Q: What is the target, and where does the binder sit?

A: It is a bacterial nucleotidase. The site is mostly helical, with hydrophobic side chains bordered by charged ones and short loops. A 63-residue minibinder lies against it with two helices. Every structure and outcome here comes from computational prediction at the interface, not from measurement.

Q: The target sequence is: MMRDTVVVDIDGCLNYYPNPLKMWAEVLLNLDSHNSKRAIEKSNDFNLVKETYRKSEIFKYFLPRKGVKEFFEKIKSRGHHILLLTSRNPDKNPNVESLTREWLDKYSIPFDTILFTKNKSENVKQGEDKIIMVIEDEPDFLDSFDGLNTEIVVFKNELNEHIKKPHFHSVSSWAEIERLYESFVSK

The starting binder is: MSKYEKRSKFLEKALKRLYKKYDELIKNPSPENAKKLYLIERMIVEIQKQIKDAKAKEKKEKS

In silico complex, binder last:
């Protein structure tokens, strides 16, 4: 049986990434606060920082964004399918799938399917399932979604400020996403 | 220097920076700093685990 689907990224959409990585890097590299993620990535030792972060269990301790659980419960009660697409890479951390599922379970965040993939656009294309909306924060993935027959929702952060596409819906909270969702399904 | 020795040396320096940051934050209590202290404590535990792991792998390479 085919269901209408909401597609959601994890890092930056369900949590407050990149803030935890930025704090991790600033401390480990002895940098001042308020650095952009891009500025931190240019540091000479960033590869060591990223390795320590990726091997860690630290994302078990991330707080979920306000309203995620409640919204996901609402749309599941309406019979919608929730597809999580994450570029978290099991090749870089063999525990990342179990840590991710543990986090979702810890905060009782419901979902139907989770895919660990860098090829997100192939999973957003309309097929037999109707894709109500896709929610993402990463510019490269957002660019790959452009032109697909679905509503594209940008979770605003410092990395995607340059995106000026009028057909993308920019949000700063799950409350804003809920209002968009209601408008989408009422049509 | 092996990749594990390079990593353990980096992590030991990072651990010193974490303790220094911890001391700075406890001297200036605030709700914002309490949130940072929570994450710093978890980072200390994690970095200690990774140092132990890197040193074990370094020892295994030398044997």
């Amino acid at each position: 049986m085919m269901r209408d689907t909401v597609v959601v990224d994890i890092d930056g959409c369900l949590n407050y990434y990149p803030n935890p990585l930025k704090m991790w890097a600033e401390v480990l590299l002895n940098l001042d606060s308020h650095n952009s993620k891009r500025a931190i990535e240019k540091s000479n030792d960033f590869n060591l920082v990223k390795e320590t972060y990726r091997k860690s269990e630290i994302f078990k301790y991330f707080l979920p964004r306000k309203g995620v659980k409640e919204f996901f419960e609402k749309i599941k009660s309406r019979g919608h399918h929730i597809l999580l697409l994450t570029s978290r890479n099991p090749d870089k951390n063999p525990n990342v799938e179990s840590l991710t599922r543990e986090w979702l379970d810890k905060y009782s965040i419901p979902f139907d399917t989770i895919l660990f993939t860098k090829n997100k656009s192939e999973n957003v294309k309309q097929g037999e399932d109707k894709i109500i909306m896709v929610i993402e924060d990463e510019p490269d993935f957002l660019d790959s979604f452009d032109g697909l027959n679905t509503e594209i929702v940008v979770f605003k952060n410092e990395l995607n400020e340059h995106i000026k596409k009028p057909h993308f819906h920019s949000v700063s909270s799950w409350a804003e996403i809920e209002r968009l969702y209601e408008s989408f399904v009422s049509k | 220097m092996s990749k594990y020795e390079k990593r353990s040396k980096f992590l030991e320096k990072a651990l010193k920076r974490l303790y220094k940051k911890y001391d700075e934050l406890i001297k200036n209590p605030s709700p914002e700093n309490a949130k940072k202290l929570y994450l710093i404590e978890r980072m200390i535990v994690e970095i200690q685990k990774q140092i132990k792991d890197a040193k074990a792998k370094e020892k295994k390479e030398k044997s």

Each trial edits the binder and is compared with the running best. What does arginine 7 to methionine, in the first helix, do?

A: It is predicted to stabilize the complex. Arg7 forms a salt bridge with the target's Glu51 but lies near its positive Lys55. Met7 instead rests against target Leu48, Glu51 and Thr52, suggesting that neutral packing is worth more here than the charge pair. The edit is kept.

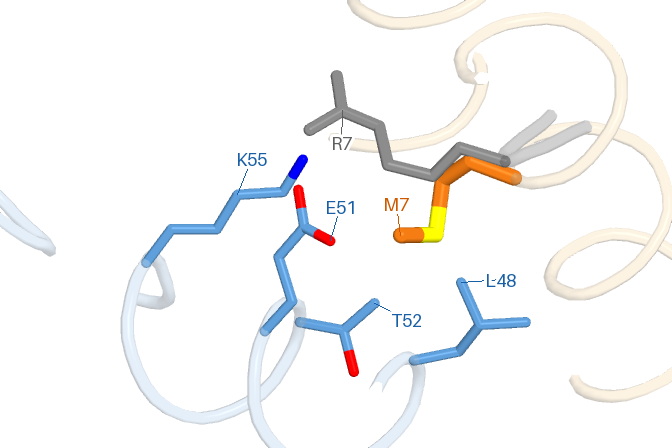
Arginine 7 to methionine near Leu48, Glu51, Thr52 and Lys55, with the old side chain gray, the new one orange and target residues blue. Here and below, any dashes link polar atoms that lie close in one sampled model; some don't hold up in repeat predictions, and the text doesn't count them.

Q: What about leucine 11 to methionine, arginine 17 to glutamate and lysine 49 to asparagine together?

A: Predicted affinity decreases, and the binder's placement becomes uncertain. In the running best, Leu11 touches target Thr52, Arg17 hydrogen-bonds to the backbone of target Leu28, and Lys49 pairs with target Glu57. With no reliable new pose, no single edit can be blamed.

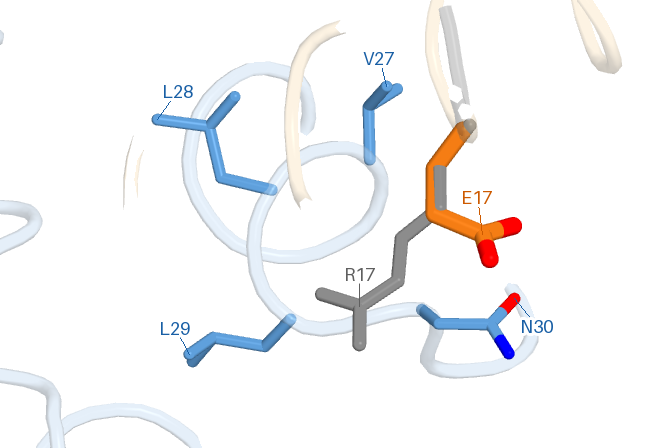
Arginine 17 to glutamate beside target Val27, Leu28, Leu29 and Asn30.

Q: And methionine 43 to lysine, in the second helix?

A: The modelled interaction gets weaker. Met43 lies against target Trp24, whereas Lys43 touches Val27, and other binder residues lose contact with target Met23 and Tyr61. A charge may sit poorly on this hydrophobic patch, at least in this design.

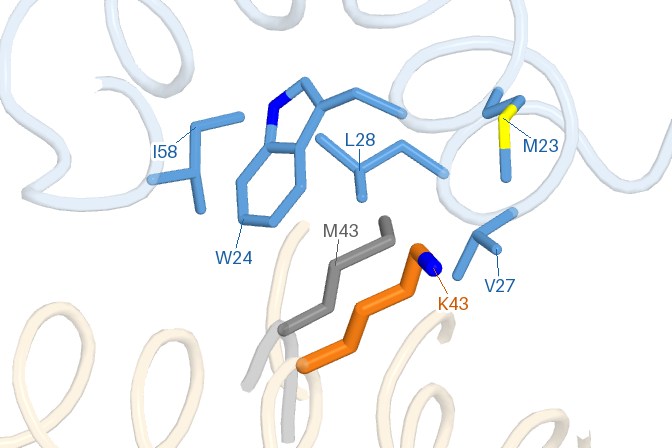
Methionine 43 to lysine among target Met23, Trp24, Val27 and Ile58.

Q: How do phenylalanine 10 to aspartate, alanine 14 to valine and arginine 17 to isoleucine fare?

A: Predicted affinity drops sharply, with no trustworthy pose. All three original residues meet target Leu28, and Phe10 also covers Leu29, Asp45 and Leu48. Putting a negative charge among leucines and beside an aspartate is a plausible cause, though it is not isolated.

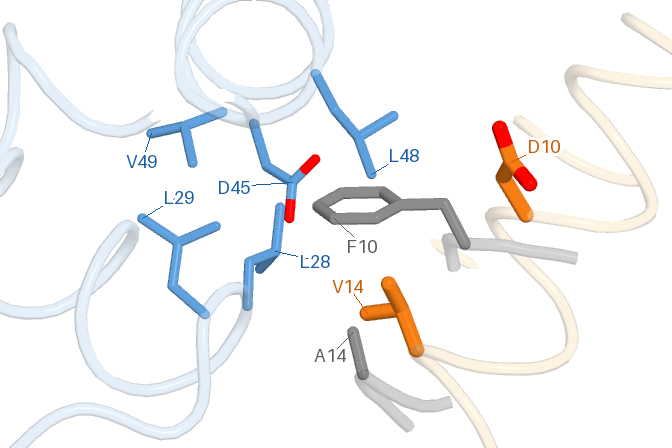
Phenylalanine 10 to aspartate and alanine 14 to valine near target Leu28, Asp45, Leu48 and Val49.

Q: What follows from glutamine 50 to methionine?

A: This is predicted to destabilize the complex. Gln50 hydrogen-bonds to the backbone of target Thr52. Met50 touches target Trp24, Thr52 and Ser56, but that packing apparently cannot make up for the lost bond.

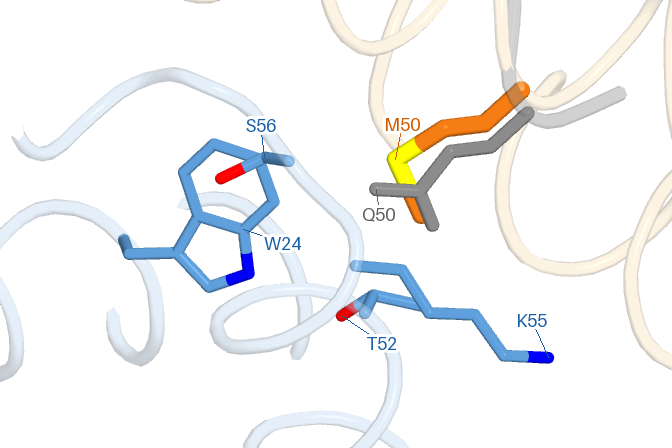
Glutamine 50 to methionine near target Trp24, Thr52, Lys55 and Ser56.

Q: And arginine 17 to asparagine?

A: The modelled interaction gets much stronger, and the edit is carried forward. Asn17 keeps both the backbone bond to target Leu28 and the contact with Asn30, so its own contacts do not explain the gain. The shorter side chain may let the helices settle, since binder Phe10, Leu18 and Ile40 now reach target Val49, Leu28 and Val27, respectively.

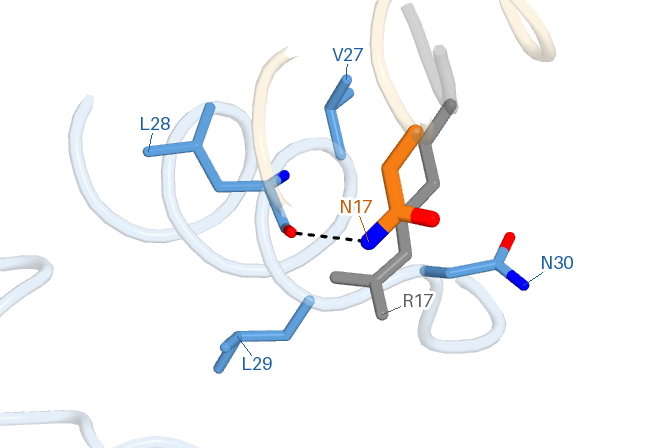
Arginine 17 to asparagine beside target Val27, Leu28 and Asn30.

Q: What about tyrosine 38 to leucine with glutamate 46 to tyrosine?

A: The pair is predicted to destabilize the complex greatly. Tyr38 rests on target Tyr61, while Leu38 finds no lasting partner. Tyr46 keeps the contact with target Ser56 and adds Glu57, but binder Lys49 loses its salt bridge to that glutamate. Either edit could be responsible.

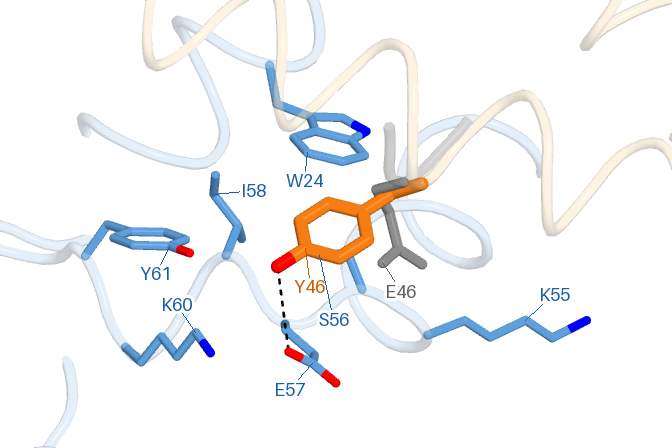
Glutamate 46 to tyrosine near target Ser56, Glu57, Ile58 and Tyr61.

Q: What does alanine 14 to leucine do?

A: Predicted affinity falls steeply. Leu14 adds target Val49 to alanine's contact with Leu28, but binder Met7 comes away from target Leu48, Glu51 and Thr52. The extra bulk probably props the first helix off the surface.

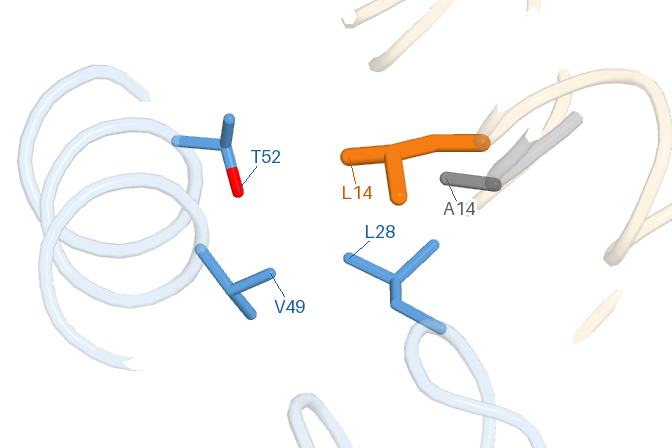
Alanine 14 to leucine near target Leu28, Val49 and Thr52.

Q: And methionine 43 to leucine?

A: The modelled interaction becomes much weaker. Leu43 keeps target Trp24 but trades Val27 for Met23. Binder Tyr38 leaves target Tyr61, and binder Glu46 approaches the like-charged target Glu57. A branched side chain may shift the second helix, so hydrophobicity alone seems insufficient.

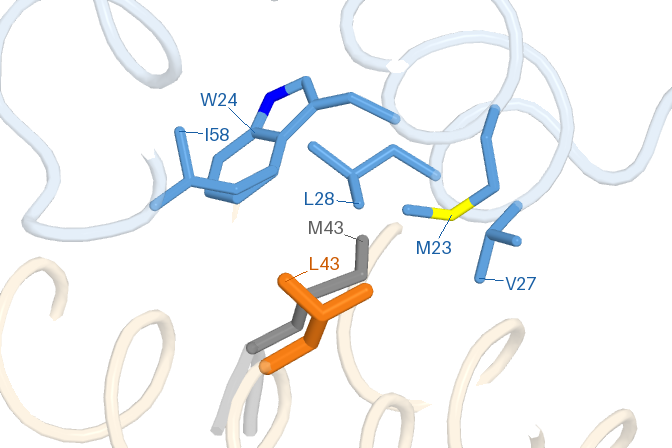
Methionine 43 to leucine among target Met23, Trp24 and Val27.

Q: How does methionine 7 to isoleucine compare?

A: Predicted affinity decreases. Ile7 only grazes target Leu48 and Glu51 and misses Thr52, all of which Met7 packs against. It probably lacks methionine's reach.

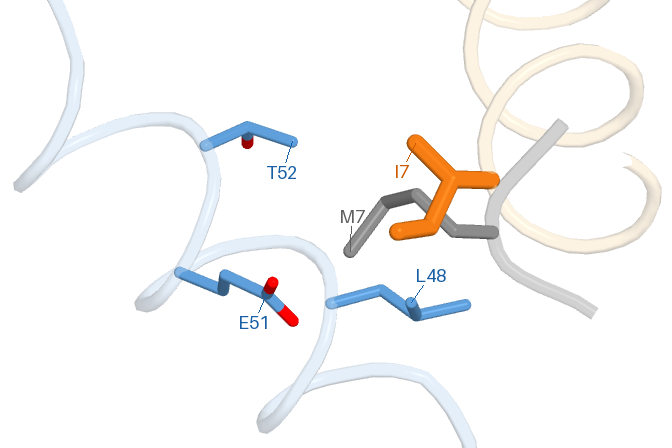
Methionine 7 to isoleucine near target Leu48, Glu51 and Thr52.

Q: What about leucine 18 to alanine with lysine 21 to arginine?

A: Together they are predicted to stabilize the complex, and both are kept. Lys21 merely leans on target Val27, while Arg21 hydrogen-bonds to Asn30 and the backbones of Glu26 and Leu31. Ala18 gives up most of leucine's contact with target Val27 and Leu28. Arginine's ability to donate several hydrogen bonds likely suits this loop, though the edits are not separated.

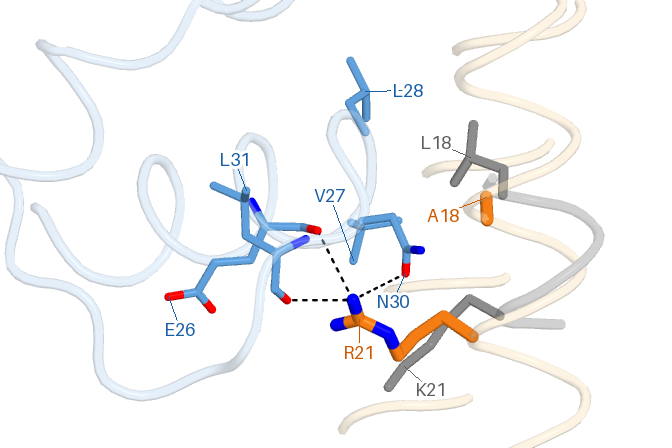
Lysine 21 to arginine and leucine 18 to alanine near target Glu26, Val27, Asn30 and Leu31.

Q: And lysine 3 to histidine, alanine 14 to glycine and methionine 43 to lysine?

A: Predicted affinity increases, so all three join the running best. Lys3 has no steady partner, but His3 hydrogen-bonds to target Glu51. Gly14 only brushes target Val27 and Leu28, perhaps making room, as binder Asn17 gains a backbone bond to Val27. Lys43 keeps target Trp24 and exchanges Val27 and Ile58 for Met23. Since lysine alone lowered predicted affinity earlier, it may be carried by the other edits or fit the changed surroundings.

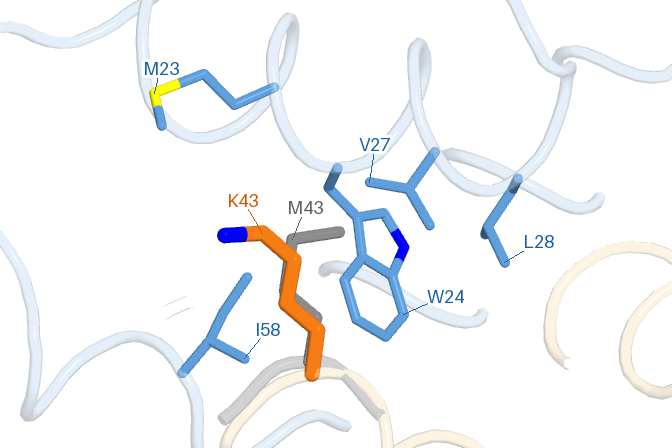
Methionine 43 to lysine among target Met23, Trp24, Val27 and Ile58.

Q: What does leucine 11 to methionine do by itself?

A: The modelled interaction is essentially unchanged, and Leu11 stays. Met11 adds target Trp24 and Leu28 to the Thr52 contact, while binder Lys49 loses its salt bridge with target Glu57. The effects may cancel.

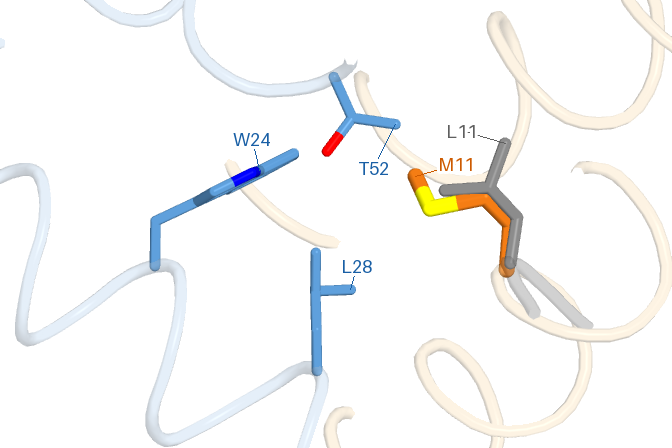
Leucine 11 to methionine near target Trp24, Leu28 and Thr52.

Q: And phenylalanine 10 to tyrosine?

A: A large destabilization of the complex is predicted. Tyr10 gains hydrogen bonds to target Thr52 and the Val49 backbone, but loses Leu29, and binder Asn17 loses its bond to target Val27. Fitting a hydroxyl into this largely hydrophobic spot may cost more than its bonds return.

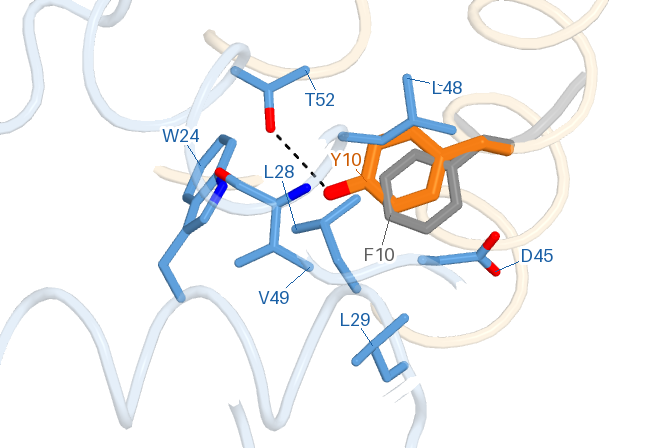
Phenylalanine 10 to tyrosine among target Leu28, Leu29, Val49 and Thr52.

Q: What about phenylalanine 10 to serine, leucine 11 to isoleucine and leucine 39 to arginine?

A: The modelled interaction gets far weaker, and the pose is unreliable. Beforehand, Phe10 spans the target's leucine-rich patch, Leu11 meets target Thr52, and Leu39 hardly reaches target Tyr61. Losing the ring is the likeliest cause, but the other edits may contribute.

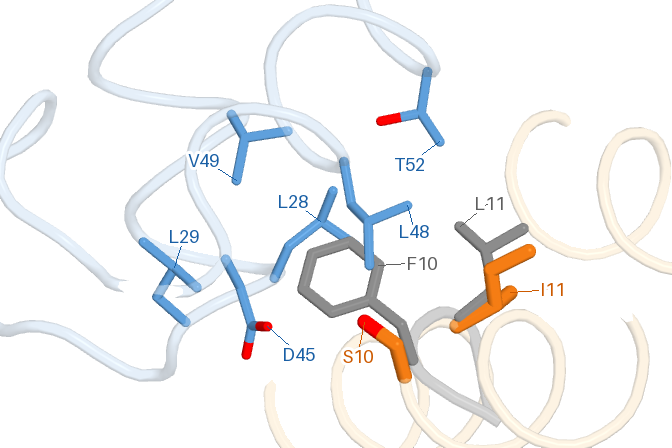
Phenylalanine 10 to serine and leucine 11 to isoleucine, overlaid on the earlier pose near target Leu28, Leu48 and Thr52.

Q: And alanine 18 to serine with arginine 21 to tyrosine?

A: Predicted affinity decreases greatly. Ser18, like alanine, just skims target Val27. Tyr21 does no more, losing arginine's hydrogen bonds to target Glu26, Asn30 and Leu31, which probably accounts for the drop.

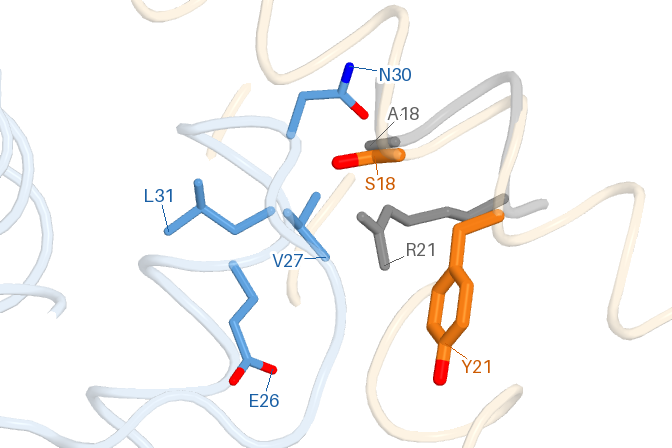
Arginine 21 to tyrosine and alanine 18 to serine near target Glu26, Val27, Asn30 and Leu31.

Q: Which design is best overall?

A: The one carrying His3, Met7, Gly14, Asn17, Ala18, Arg21 and Lys43. Its predicted affinity is far above the starting binder's, and its interface is confidently modelled.

Its sequence is: MSHYEKMSKFLEKGLKNAYKRYDELIKNPSPENAKKLYLIERKIVEIQKQIKDAKAKEKKEKS

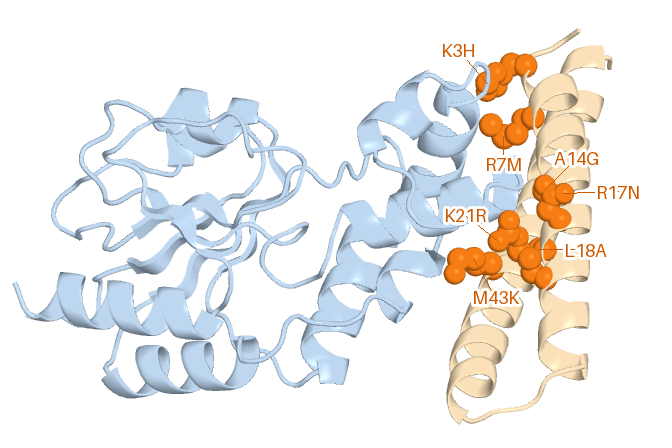
The final complex, with the target pale blue, the binder pale orange and side chains that differ from the start as orange spheres.

Q: What does this target want from a binder?

A: On the first helix, the predictions favor phenylalanine at 10 against target Leu28, Leu29, Leu48 and Val49, a long neutral side chain at 7, and a small residue at 14. They also favor hydrogen-bond donors facing the target from Glu26 to Leu31, namely Asn17 and Arg21. His3 reaches target Glu51, though its own contribution is unresolved.

On the second helix, they favor keeping Gln50 for its backbone bond to target Thr52. The best design also retains Tyr38 against target Tyr61 and Lys49 paired with target Glu57. Position 43, over target Trp24, seems to suit an unbranched side chain, with lysine succeeding only alongside other edits.

The predictions argue against polar groups at 10, bulk at 14, isoleucine at 7 and leucine at 43. Extra contacts at one position often fail to help when they come with losses elsewhere in the interface.